Researcher: Which surface does the binder cover on this AlpA family phage regulatory protein from Acidovorax?

The target is MALKAIPIQPDGADTDVPLKLIRRAELANMLGISRSMTYLKGKPDSRYFDPLFPVPIRIGVRMRCFLLSDVKKYLDALAQQRLAA

The starting antibody Fv is VH: DVQLQESGPSLVKPSQTLSLTCSVTGDSSTRQFWSWIRKFPGNRLEYMGYVNYRGRTYYNPSLKSRISITRDTSKNQYYLDLNSVTTEDTATYYCANEPTGYWGQGTLVTVSA VL: DIVLTQSPATLSVTPGNSVSLSCRASQSVGVFLHWYQQKSHESPRLLIKYTIFTQSGIPSRFRGRGRGTRFRLSINSVETEDFGMYFCQQGLGRMATFGGGTKLEIK

Co-folded model of the target and the binder:
Amino acid sequence: MALKAIPIQPDGADTDVPLKLIRRAELANMLGISRSMTYLKGKPDSRYFDPLFPVPIRIGVRMRCFLLSDVKKYLDALAQQRLAA
Amino acid sequence: DVQLQESGPSLVKPSQTLSLTCSVTGDSSTRQFWSWIRKFPGNRLEYMGYVNYRGRTYYNPSLKSRISITRDTSKNQYYLDLNSVTTEDTATYYCANEPTGYWGQGTLVTVSA
Amino acid sequence: DIVLTQSPATLSVTPGNSVSLSCRASQSVGVFLHWYQQKSHESPRLLIKYTIFTQSGIPSRFRGRGRGTRFRLSINSVETEDFGMYFCQQGLGRMATFGGGTKLEIK
Repeated sequence: MALKAIPIQPDGADTDVPLKLIRRAELANMLGISRSMTYLKGKPDSRYFDPLFPVPIRIGVRMRCFLLSDVKKYLDALAQQRLAA
Repeated sequence: DVQLQESGPSLVKPSQTLSLTCSVTGDSSTRQFWSWIRKFPGNRLEYMGYVNYRGRTYYNPSLKSRISITRDTSKNQYYLDLNSVTTEDTATYYCANEPTGYWGQGTLVTVSA
Repeated sequence: DIVLTQSPATLSVTPGNSVSLSCRASQSVGVFLHWYQQKSHESPRLLIKYTIFTQSGIPSRFRGRGRGTRFRLSINSVETEDFGMYFCQQGLGRMATFGGGTKLEIK
């Protein structure tokens, strides 16, 4: 799967990787879940709510994306939960 | 930076227990997982098991009657015991921190009469 | 058990050329697929985590892609320091498994 990233300006003096963004459809593909499941995982009153799920950010007026750094944190958290049991 | 170092005997006789120590130094965060992996002659890697930050262990089913992974958090040391070894257990043994991807240097253990 | 099949077993390349290494999983591992490099007499080094996330200090010529059962590691403009063994590892379950490796060697 090839990620489609939206370039943005680096926001600090640190040597961290520049921020990259992906859209919900790409996140759903990455996680192997339906697009609608990505909404349910982020919805506090859903039985599928996952408090660790990445929170989308708004870019401009109509575009919502996810930070790749937040996605990596989520993948780390999933792996740790699986291994901690 | 986390540094890992394996130590223990390089030669073990068949039917004995192979015992190795992983000594960990450097900065580490909580919620770490410490694994043992071995590399056979011919470059095949086998994941042996892990101990997590809660002290829980999980073992490769192919080894589970023979393997024990334990820890001493006060010494920051992690231990591998593999019982009843045969020549098929000859390998380079590594300990690793899976979240960071750091592996120790590895130690070659030969099982022979 | 999740079996990872790497191909080719050996890949000969002239420095400056680009290569792509393949890893195929016997069942879906999502994006929980990692790439390691191991040079002679060294420990394995994690290159890429979760299919695409290049680790700190890894040159940008290394790129990963894939999902599910088919994964690739690309190395653009291979340098002499890149020769060695490359392993994929799945981290979906509690028991990681490794591919058989691809040896990248000078042509």

Modeller: Mostly a helical face running from Leu68 to Ala84, plus a patch around Met30. Binder residues carry HC or LC, for heavy or light chain, and the rest are the target's; numbering is sequential along each chain. All structures and binding changes here come from a computational model, not from measurement.

Researcher: What happens with HC p.Arg31Lys, LC p.Val31Ile and LC p.Phe53Asp together?

Modeller: This candidate scores far below the starting design, our reference, and has no reliable pose. HC Arg31 only grazes Gln80, LC Val31 rests on Met30 and Leu75, and LC Phe53 covers Met30, Leu68 and Lys72. Aspartate may suit that greasy patch poorly, but the replacements aren't separated.

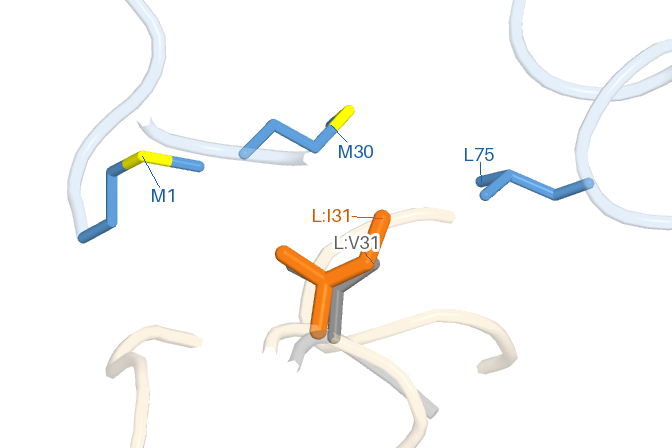
LC p.Val31Ile near Met1, Met30 and Leu75, with the old side chain gray, the new one orange and target residues blue. Dashes in these pictures mark polar contacts in a single prediction; some don't hold up in repeat predictions, and the text doesn't count them.

Researcher: And LC p.Tyr50Glu, LC p.Ile52Leu and LC p.Arg94Glu?

Modeller: Predicted binding is far weaker, with no dependable pose. In the reference, LC Tyr50 hydrogen-bonds to Asp76, LC Ile52 touches Leu3, and LC Arg94 bonds to Arg82's backbone. Glutamate beside Asp76 could be repelled, though any of the three may contribute.

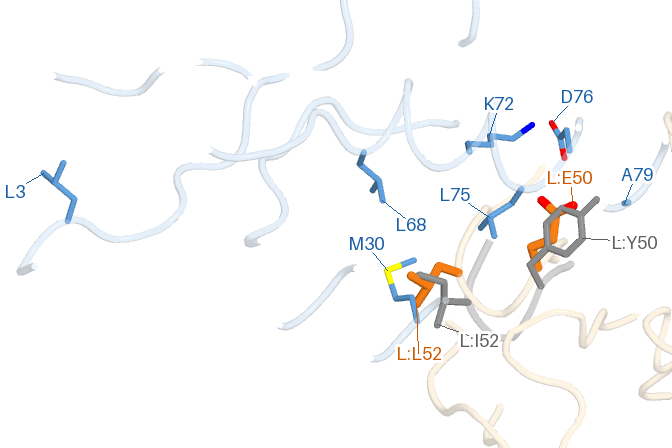
LC p.Tyr50Glu and LC p.Ile52Leu with Leu3, Lys72, Leu75 and Asp76.

Researcher: What about HC p.Tyr53Phe, in CDR-H2?

Modeller: It scores about level. Either ring lies against Ala84, so the hydroxyl seems dispensable. The reference stays.

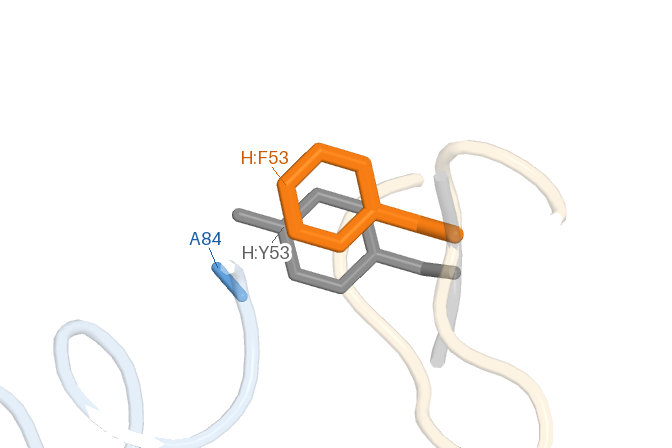
HC p.Tyr53Phe beside Ala84.

Researcher: How do HC p.Asn52Arg, LC p.Phe53Ile and LC p.Gly93Ile fare?

Modeller: They come out behind in the prediction, and the binder shifts. HC Arg52 touches Ala84 but lacks asparagine's hydrogen bonds to the Leu83 and Ala84 backbone, a possible cost. LC Ile53 keeps the ring's partners, while LC Ile93 finds no lasting contact.

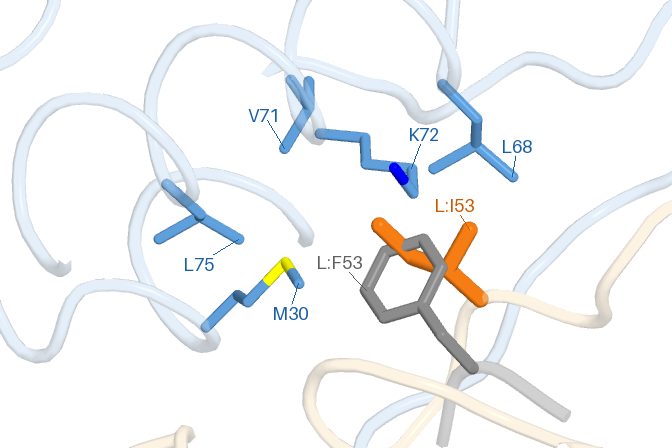
LC p.Phe53Ile among Met30, Leu68 and Lys72.

Researcher: What does HC p.Tyr58His do?

Modeller: Its predicted effect is positive, making this candidate the reference. The CDR-H2 tyrosine has no stable contact, whereas histidine hydrogen-bonds to the backbone of Ala85, the target's last residue. The smaller ring probably positions its polar group better. HC Asn52 also settles against Ala84.

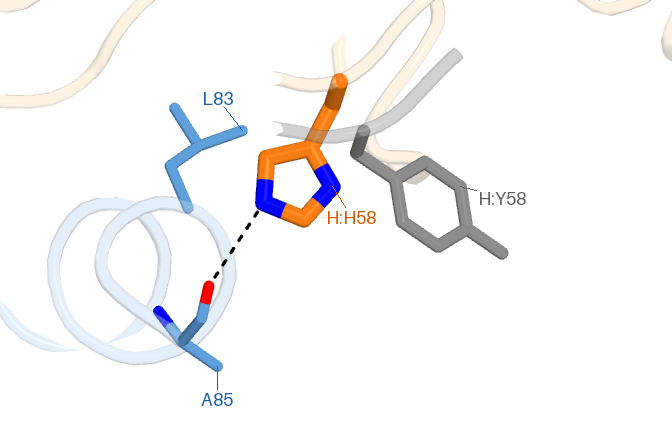
HC p.Tyr58His near Leu83 and Ala85.

Researcher: Suppose we add HC p.Arg31Phe, HC p.Tyr50Ile and LC p.Gly91Asn.

Modeller: That comes out far behind in the prediction. Their hold on Gln80, Leu83 and Arg82, respectively, fades to a graze, and HC His58 loses its bond to Ala85. The grip on the helix end apparently loosens, with no single cause isolated.

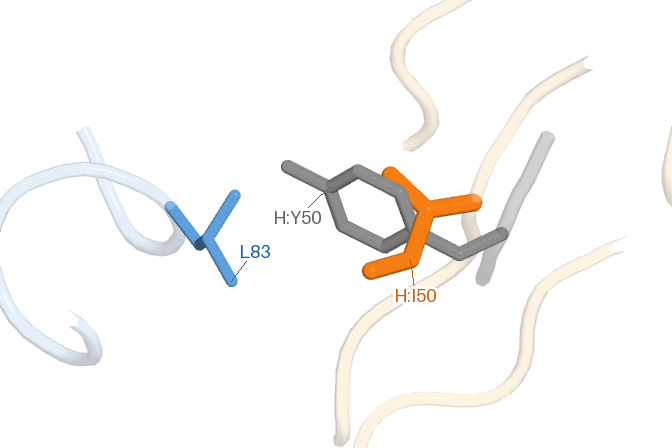
HC p.Tyr50Ile beside Leu83.

Researcher: And LC p.Val31Ala, in CDR-L1?

Modeller: Predicted binding is essentially unchanged. Alanine still reaches Met30 and Leu75, so valine's branches seem unnecessary. It isn't kept.

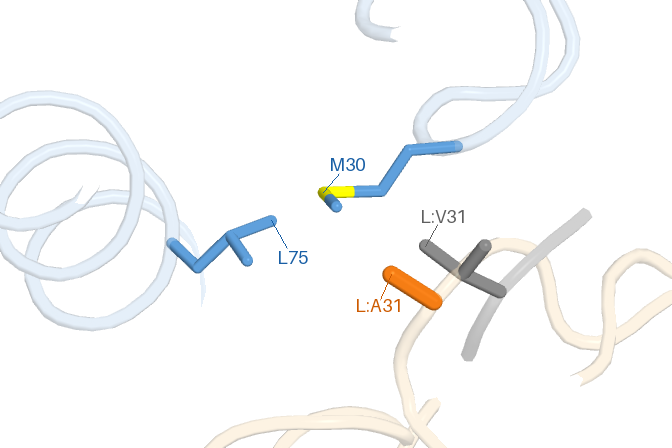
LC p.Val31Ala with Met30 and Leu75.

Researcher: What if LC p.Val31Ala comes with HC p.Phe33Pro and LC p.Gly30Asn?

Modeller: The candidate scores above the reference and replaces it. LC Asn30 meets Leu31, where glycine had no steady partner, and LC Ala31 forms a main-chain hydrogen bond with Met30. HC Pro33, in CDR-H1, keeps Leu83 but gives up Gln80 and Ala84. A closer CDR-L1 fit may help, though the credit belongs to the combination.

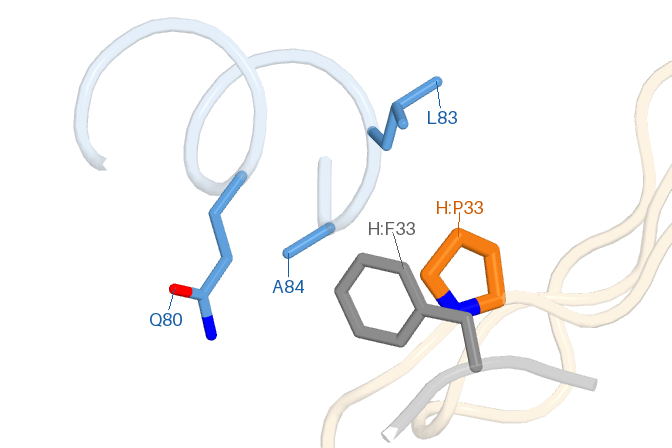
HC p.Phe33Pro near Gln80, Leu83 and Ala84.

Researcher: How does LC p.Phe32Trp compare?

Modeller: The predicted effect is neutral, so the reference holds. The larger CDR-L1 ring extends from Leu75 to Leu78 and Ala79, yet that added contact brings no clear gain.

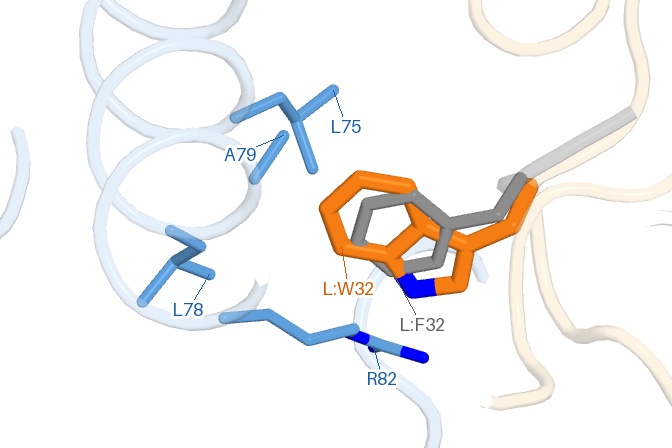
LC p.Phe32Trp with Leu75, Leu78 and Ala79.

Researcher: What about HC p.Arg56Gln, HC p.Pro99Glu and LC p.Phe53Tyr?

Modeller: Together, their predicted effect is negative. HC Glu99 brings a like charge near Asp76, where proline had no regular contact. LC Tyr53 gains backbone hydrogen bonds to Leu68 and Lys72 but loses Met30 and Val71, while HC position 56 stays peripheral. Repulsion is one plausible cause.

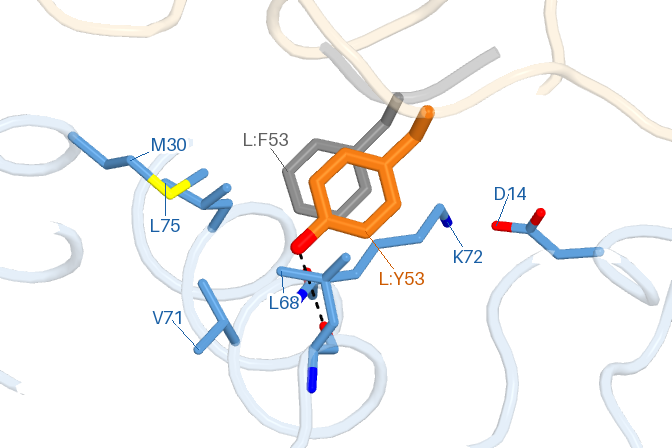
LC p.Phe53Tyr among Met30, Leu68, Val71 and Lys72.

Researcher: And HC p.Arg31Gln, in CDR-H1?

Modeller: It scores much the same and isn't adopted. Arginine merely brushes Gln80 and glutamine makes no lasting contact, so little seems at stake.

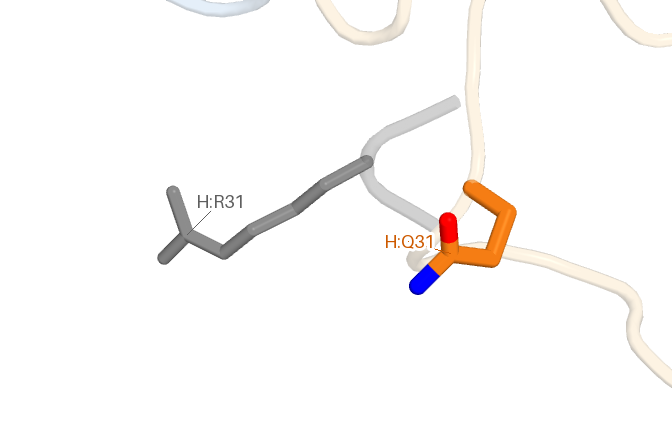
HC p.Arg31Gln, with no target residue near enough to draw.

Researcher: What does LC p.Phe32Leu give?

Modeller: Far weaker predicted binding. Leucine still touches Leu75, but the binder moves, LC Asn30 leaves Leu31, and LC Lys49 loses its salt bridge to Asp76. Since tryptophan is tolerated, a broad aromatic ring may steady the pose.

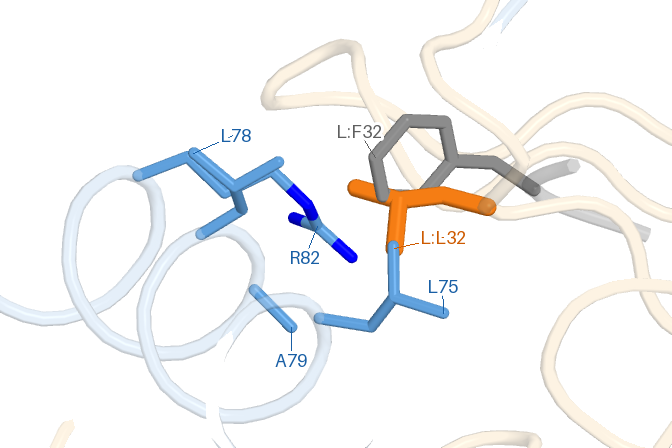
LC p.Phe32Leu near Leu75, Leu78 and Ala79.

Researcher: And LC p.Tyr50Asp, in CDR-L2?

Modeller: It scores far below the reference, without a credible pose. Tyrosine lies across Lys72, Leu75 and Asp76 and hydrogen-bonds to Asp76. Aspartate removes that ring and probably repels Asp76, consistent with the earlier glutamate candidate.

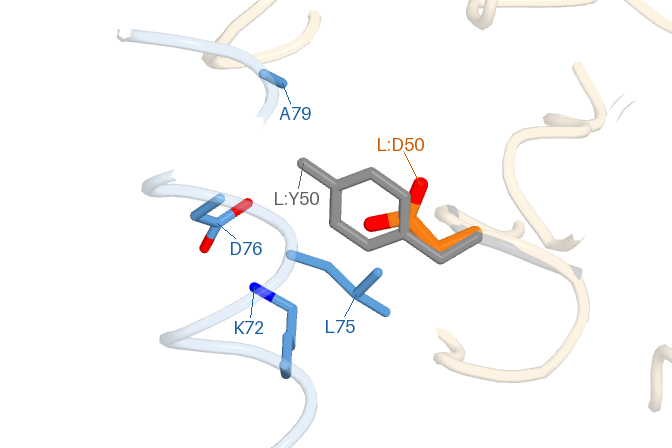
LC p.Tyr50Asp with Lys72, Leu75 and Asp76.

Researcher: What about HC p.Pro99Leu, in CDR-H3?

Modeller: Predicted binding is stronger, and this becomes the reference. Leucine reaches Ala79, Gln80 and Leu83, likely burying surface that proline leaves open, without glutamate's charge. Next door, HC Glu98 gains a salt bridge to Arg82.

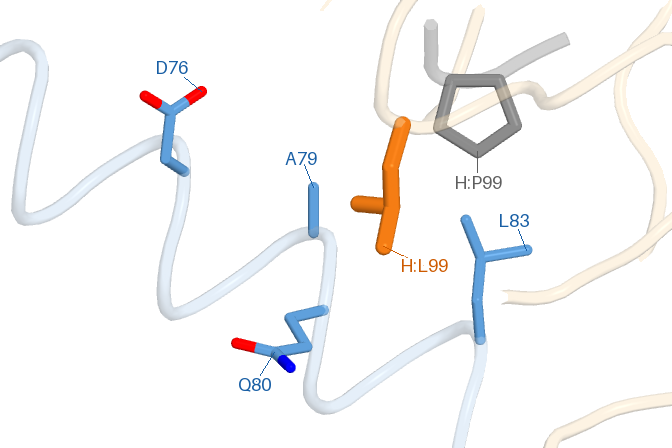
HC p.Pro99Leu with Ala79, Gln80 and Leu83.

Researcher: How does LC p.Phe53Arg fare?

Modeller: It falls far behind in the prediction, and no convincing pose emerges. The CDR-L2 phenylalanine sits on Leu68 and Lys72; arginine would put a positive charge by that lysine. The site appears to prefer phenylalanine, since candidates carrying aspartate, isoleucine or tyrosine also trail, albeit with other replacements.

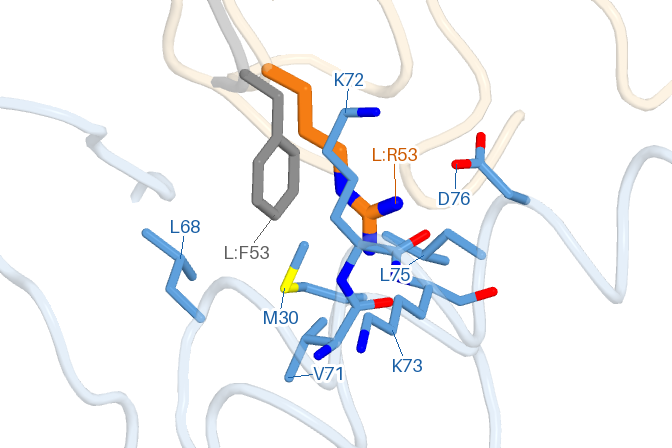
LC p.Phe53Arg near Leu68, Val71 and Lys72.

Researcher: And HC p.Leu99Gly?

Modeller: The predicted effect is negative. Leucine's contacts with Ala79, Gln80 and Leu83 vanish, the pose moves, and the HC Glu98 salt bridge goes. That supports a role for leucine's nonpolar bulk.

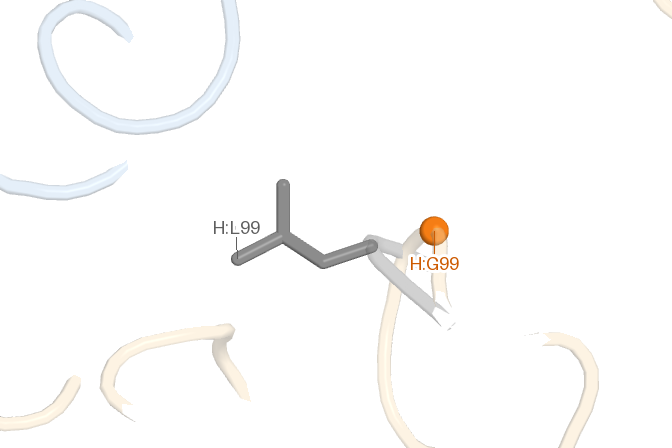
HC p.Leu99Gly, with no target residue within drawing range.

Researcher: Which design is best overall?

Modeller: The one carrying HC p.Phe33Pro, HC p.Tyr58His, HC p.Pro99Leu, LC p.Gly30Asn and LC p.Val31Ala. It scores far above the start, with a confidently predicted interface.

Its sequence is VH: DVQLQESGPSLVKPSQTLSLTCSVTGDSSTRQPWSWIRKFPGNRLEYMGYVNYRGRTHYNPSLKSRISITRDTSKNQYYLDLNSVTTEDTATYYCANELTGYWGQGTLVTVSA VL: DIVLTQSPATLSVTPGNSVSLSCRASQSVNAFLHWYQQKSHESPRLLIKYTIFTQSGIPSRFRGRGRGTRFRLSINSVETEDFGMYFCQQGLGRMATFGGGTKLEIK

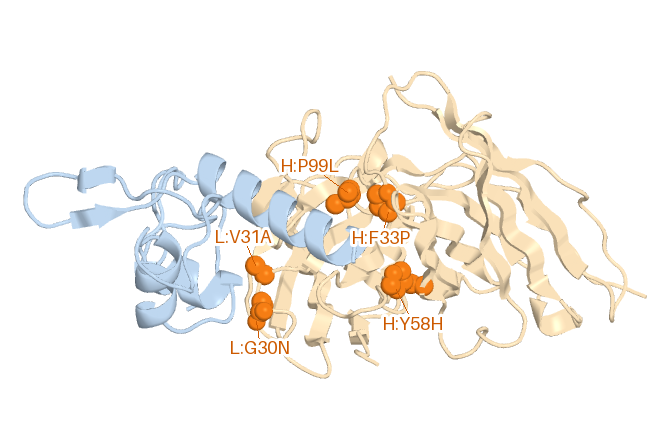
The final complex, target pale blue and binder pale orange, with side chains that differ from the start as orange spheres.

Researcher: So what does this target want from a binder?

Modeller: The predictions favor aromatic rings along the helix: LC Phe32 or tryptophan on Leu75 and Leu78, LC Tyr50 at Asp76, and LC Phe53 on Leu68 and Lys72. They favor nonpolar HC Leu99 against Ala79 and Leu83, with HC Glu98 pairing with Arg82. At the target's tail, HC Asn52 and HC His58 supply compact polar partners for the backbone, while LC Asn30 and LC Ala31 fit against Leu31 and Met30. They disfavor acids near Asp76, arginine at LC position 53, and shrinking LC Phe32 to leucine or HC Leu99 to glycine.